Interviewer: What is the target?

Designer: A MarR family winged helix-turn-helix transcriptional regulator from Nocardioides panacihumi, possibly just one domain of it. Every structure and outcome here is computed, with no experimental check.

Interviewer: The target's sequence is MDTHTTDAAADAFITASRALVGMAIRSIDTVAETITVAQHRVLVLLAARGPQTIGDVAAELAVNPSNATRHCERLSRLGLVAKQRSASDARIVEVSLSRDGKLLLDTVTDARRREVRAVLDRMGSRRAAEVTQALSAFSQAAREVEDAHWATTPW

The starting 75-residue minibinder is MSLAQRKNKKLMKLLMNTDIKLSDGVEIIIKELEEEARKRGLDVDEEVDPFFIFLGFGIAWLSGEEEYKPFVIGN

Predicted complex (target, then binder):
């Protein structure tokens, strides 16, 4: 039905997306010259899922194994990941987020949080609370399955 | 798979299999979206809203947001 494309709520989310894009771009600027796109995605994966094998990285990020190896090797040389043998099979090398890797990711996250907080402060506490409830409902609907592990893991 | 999902798959493949700096990734996403809009006859200067929705997903992904499977292409 064509009427669903003119829904006022959809228009409101579209409008808000412009502000969100701006915040995301500015947060990227904080680390933009330090790492590649692929390197950043590896760090994000490790932060969300914990230690991963090279095969896990390749599969999760949809890159071939030789590129996954190269990304992880370069990150190791930068001190942003650590390589270690798997506890369950010493022949398997796992990659995990280092302290410096976590700090780099936190720089991006903190910059974005500051931007969001500034907007929420302009809205006032009552309206900010209403936004939290609505956005939580939207996020739940947009994702059929949400990893409860991710939602409860601050690191 | 939707057209948006196929576009995301192509763009992610480019960004993940080359040594593109994070700063350059933003410009590449913008350029790819502008090119696609022109191919579809959309005037980006006048029809900004649809452009920004698609850009928003790409930029959120670049900024470290973990996208859940609705927009991730099957491997």

Where does it sit?

Designer: On a mostly helical surface, where the target's nonpolar V21, I25, I28 and V37 lie alongside its charged R18, R41 and R49.

Interviewer: The first step is S63->N, in the binder's third helix. Serine touches the target's I28 and hydrogen-bonds to its R112. Is the mutation favourable?

Designer: Yes, it is predicted to be, and this becomes the working design. Asparagine keeps I28 but drops the hydrogen bond, while binder E65 forms a salt bridge with R112. That pairing may outweigh the losses, which include binder V26's packing.

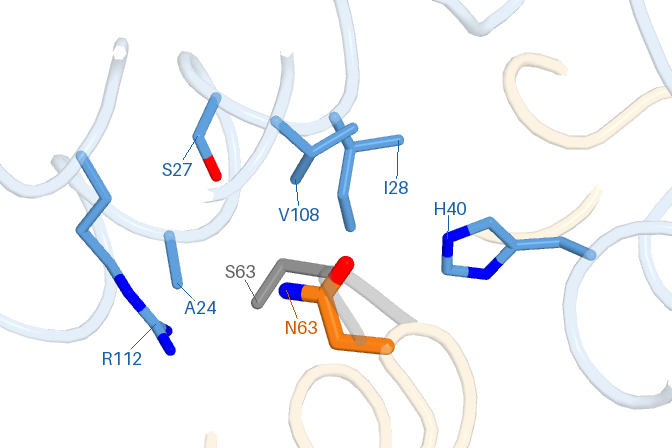
S63->N near the target's I28 and R112, with the old side chain gray, the new one orange and target residues blue. Dashes in these pictures mark polar contacts in a single prediction; some don't hold up in repeat predictions, and the text doesn't count them.

Interviewer: Next comes N17->H/F71->I. In the first helix, N17 hydrogen-bonds to the target's N64 and N67; in the fourth, F71 grazes its W150. Stronger binder, weaker, or no change?

Designer: Weaker, by prediction. Histidine rests against the target's V63 and N67 without those bonds, and isoleucine finds no lasting partner. Either loss could be responsible.

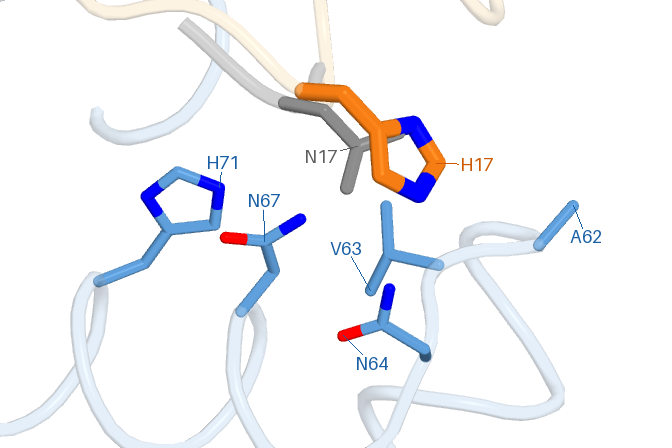
N17->H beside the target's V63, N64 and N67.

Interviewer: Does E66->D reduce affinity? This fourth-helix glutamate has no stable target contact in the working design.

Designer: Yes, predicted affinity falls. Aspartate makes none either, so the contacts don't explain it.

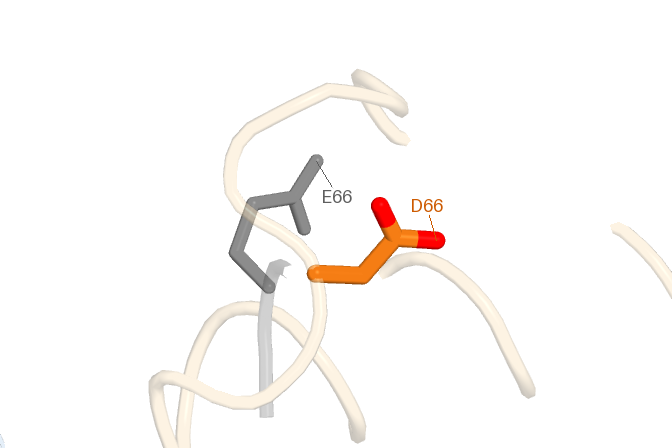
E66->D, with no target residue close enough to draw.

Interviewer: Is G74->K favourable? This glycine in the binder's tail brushes the target's W155.

Designer: No, it is modelled as unfavourable. Lysine gains no steady contact, and the tail may prefer glycine's flexibility.

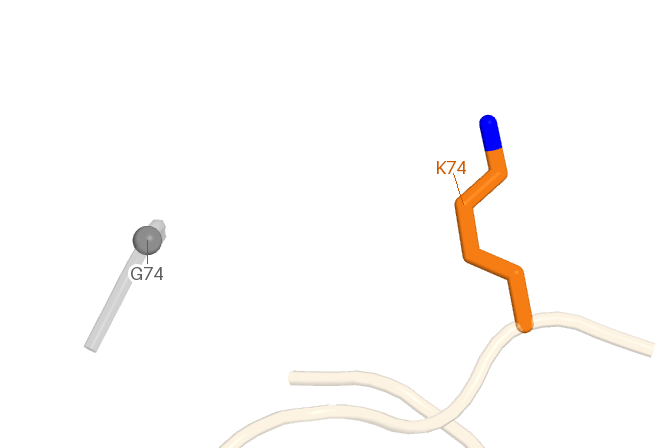
G74->K, with no target residue within drawing range.

Interviewer: How would you sort L15->K/D49->L? First-helix L15 packs against the target's V37; third-helix D49 touches its I14 and pairs with R18.

Designer: As a much weaker binder in the prediction, with no reliable placement. Putting charge on a nonpolar contact and removing a salt bridge could both hurt.

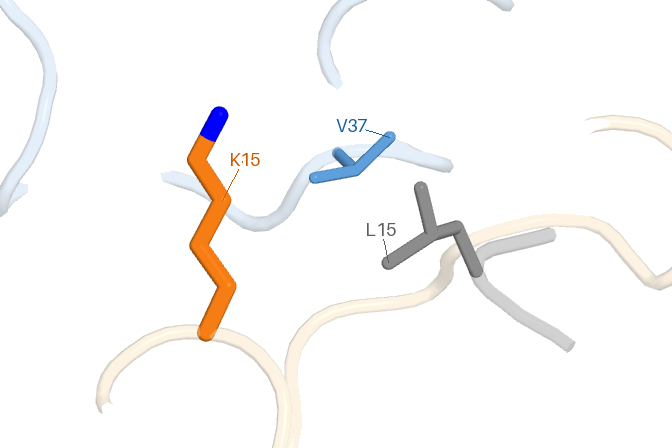
L15->K beside the target's V37.

Interviewer: Does L22->Y/D49->T lower affinity? Second-helix L22 lies against the target's I28, A32, V37 and H40, with a backbone bond to I35. D49 still meets I14 and R18.

Designer: No, predicted affinity rises sharply, and both mutations enter the working design. The binder shifts. Tyrosine covers the target's I25, I28 and V37, and the backbone at binder positions 22 and 23 bonds to its D29. Threonine hydrogen-bonds to R18. The ring may suit that nonpolar patch, but the mutations share the credit.

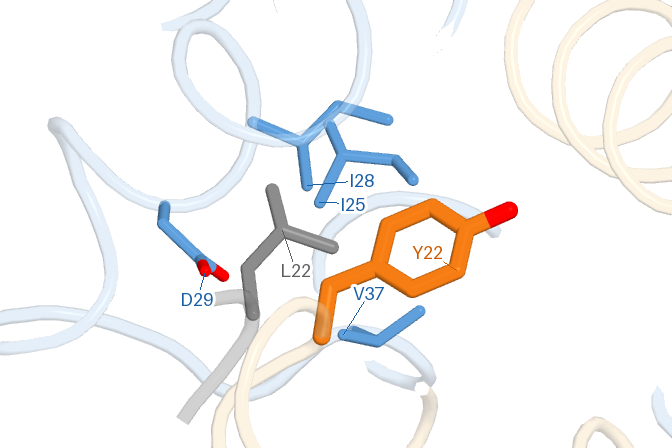
L22->Y among the target's I25, I28, D29 and V37.

Interviewer: Is L15->E/D19->E favourable? L15 sits against the target's V37, and loop residue D19 against its T36.

Designer: No, the prediction is strongly unfavourable and leaves the binder's position uncertain. Charge beside V37 is a plausible cause, though D19->E may contribute.

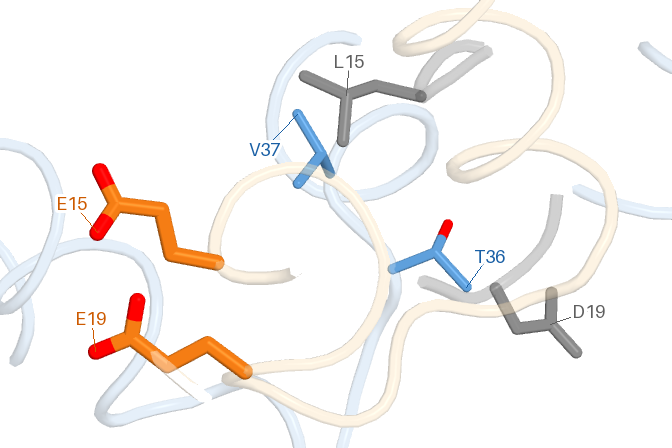
L15->E/D19->E by the target's T36 and V37.

Interviewer: N63 now only skims the target's H40, V44 and R112. Is N63->D stronger, weaker or the same?

Designer: Much weaker, as modelled. Aspartate gains a salt bridge to R112, but the binder moves and its Y22 loses the target's I25 and D29. The new pairing may pull it out of a better fit.

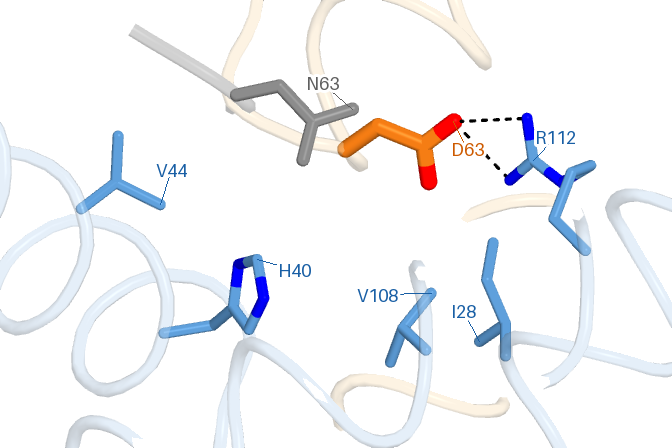
N63->D near the target's H40, V44 and R112.

Interviewer: E66->D comes up again. Glutamate now forms salt bridges with the target's R41 and R49, close to its like-charged E60. Does affinity drop?

Designer: No, it is predicted to rise, and the working design takes D66. The bridges and the nearness to E60 remain, while binder N63 gains a hydrogen bond to the target's H40. The shorter side chain may fit better now that this position engages the arginines, which it didn't on the earlier attempt.

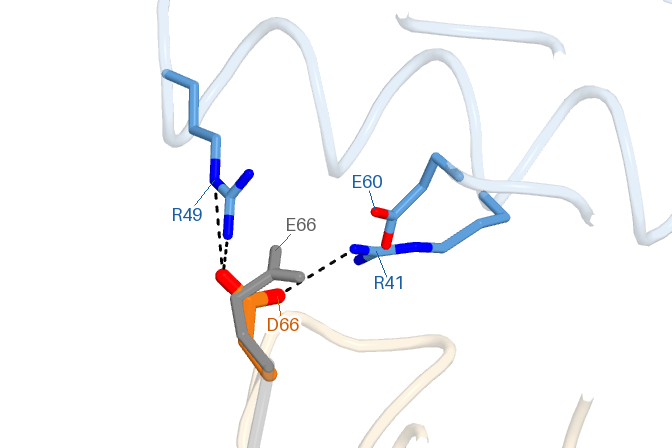
E66->D with the target's R41, R49 and E60.

Interviewer: Is L15->K favourable alone, replacing the leucine against the target's V37?

Designer: No, it is computed to be very unfavourable, with no dependable binding arrangement. Lysine is enough to do the damage here, perhaps by spoiling leucine's nonpolar fit.

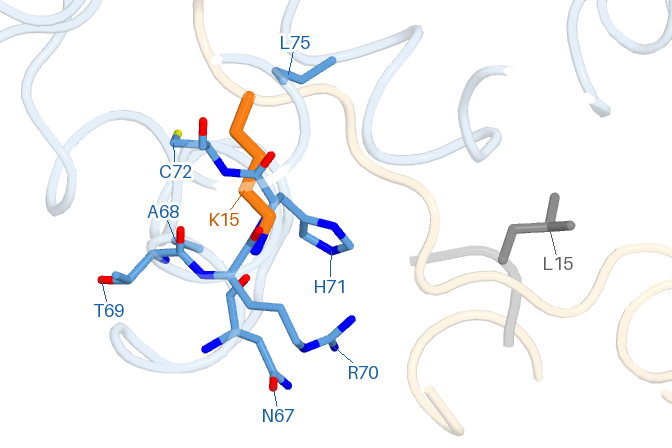
L15->K, shown with the target's N67, R70 and H71.

Interviewer: Where does L62->Y fall? This third-helix leucine nestles against the target's I28, V37 and R41.

Designer: Among the far weaker predicted binders. No convincing complex emerges; the ring may be too bulky for that space.

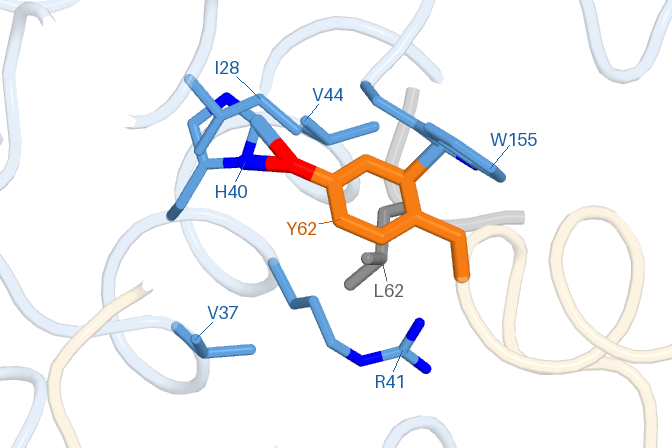
L62->Y amid the target's I28, V37, H40 and R41.

Interviewer: Does G64->Q/Y68->F cost affinity? Loop residue G64 lightly touches the target's R41 and V44; fourth-helix Y68 has no regular partner.

Designer: Yes, expected affinity drops steeply, and the placement becomes unreliable. The turn may need glycine, but the two effects can't be separated.

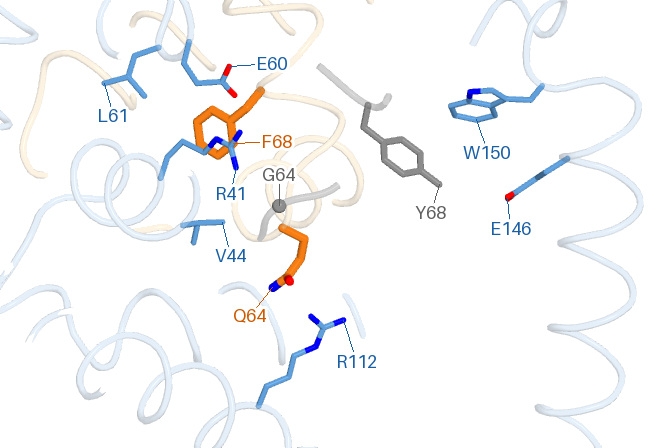
G64->Q/Y68->F near the target's R41, V44 and E60.

Interviewer: Is L15->I favourable at that contact with the target's V37?

Designer: No, it is predicted to be far worse, again without a trustworthy placement. Being nonpolar seems insufficient. Isoleucine branches nearer the backbone, which may disturb the packing or the helix.

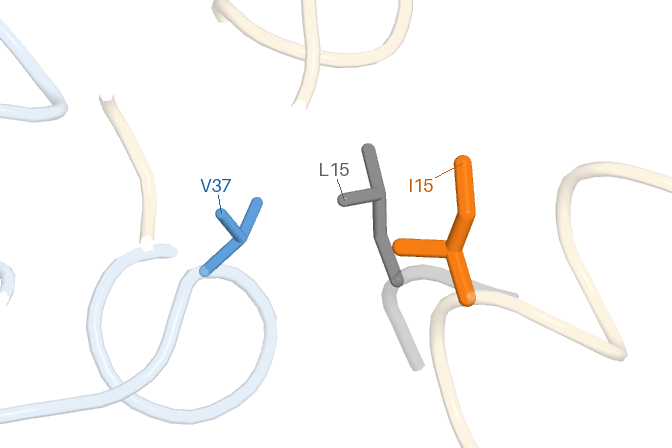
L15->I next to the target's V37.

Interviewer: How does L55->Q/G56->Y sort? In the third helix, L55 presses on the target's V21 and G56 just reaches it.

Designer: Much weaker by prediction, with no settled position. Glutamine makes a nonpolar contact polar, and tyrosine may crowd the helix against the target. Either could account for it.

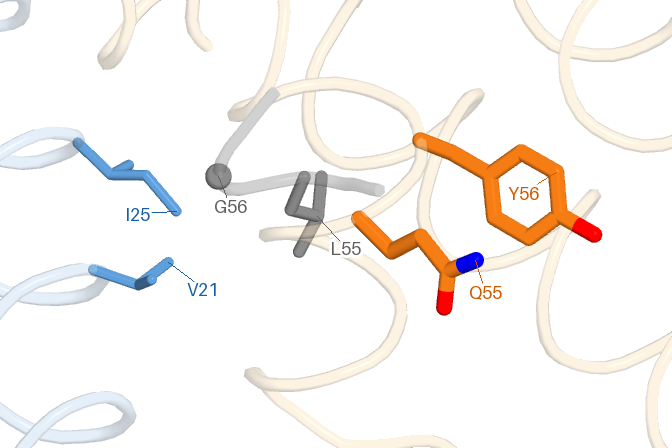
L55->Q/G56->Y facing the target's V21 and I25.

Interviewer: Does M16->N/K21->H reduce affinity? First-helix M16 contacts the target's V37, A38 and L61, with a backbone bond to H71. Loop residue K21 leans on its A32.

Designer: Yes, greatly in the prediction, which cannot place the binder with confidence. Asparagine probably lacks methionine's nonpolar reach, though histidine's part is unknown.

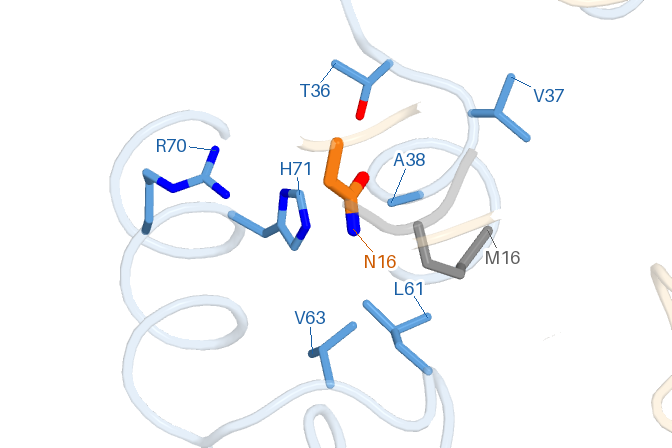
M16->N near the target's V37, A38, L61 and H71.

Interviewer: Is Y22->M favourable? Tyrosine covers the target's I25, I28 and V37, with its backbone bonded to D29.

Designer: No, it is modelled as far worse. The binder shifts, and methionine touches a broader stretch, including the target's V31, A32, I35 and H40, but loses I25 and D29. This resembles the original leucine's arrangement, suggesting that tyrosine holds the preferred one.

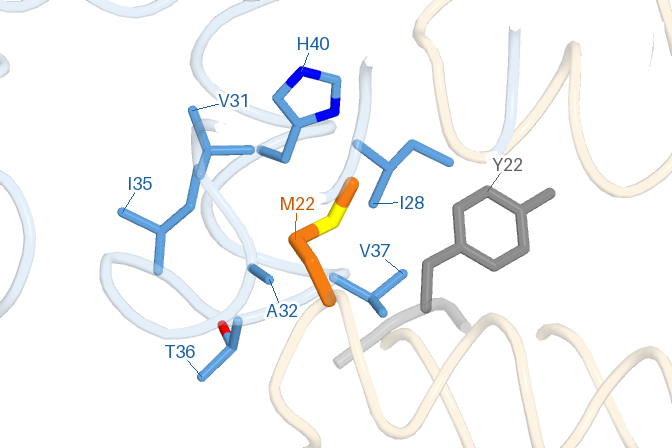
Y22->M among the target's I28, A32, I35, V37 and H40.

Interviewer: And D66->S, where aspartate pairs with the target's R41 and R49: stronger, weaker or unchanged?

Designer: Much weaker, the prediction says. Serine has no lasting contact, the binder moves, and its L62 leaves the target's I28 and R41. The negative charge probably anchors this end.

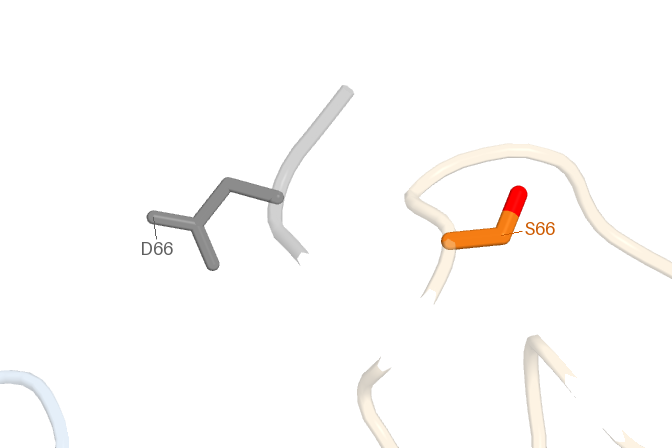
D66->S, with no target residue near enough to show.

Interviewer: Which design is best overall?

Designer: The one carrying L22->Y/D49->T/S63->N/E66->D. It is predicted to bind far better than the start, with a confidently modelled interface.

Its sequence is MSLAQRKNKKLMKLLMNTDIKYSDGVEIIIKELEEEARKRGLDVDEEVTPFFIFLGFGIAWLNGEDEYKPFVIGN

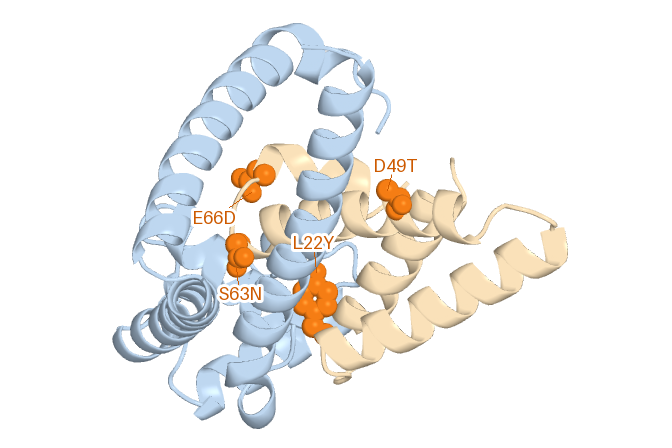
The final complex, with the target pale blue, the binder pale orange and side chains changed from the start as orange spheres.

Interviewer: What does this target want from a binder?

Designer: The predictions favour well-fitted nonpolar side chains over the target's V21, I25, I28 and V37: tyrosine at binder position 22 and leucine at 15 and 62. The binder's M16, L55 and I59 extend that packing, though none is tested alone.

Around it, they favour aspartate at 66 for the target's R41 and R49, and neutral asparagine at 63 for its H40. Threonine at 49 bonds to the target's R18, but its own contribution is uncertain.

They argue against charge or isoleucine at 15, a ring at 62, methionine at 22, aspartate at 63 and losing the charge at 66. An extra salt bridge or wider contact is not favoured when it comes with the binder's position 22 slipping off the target's I25 and D29.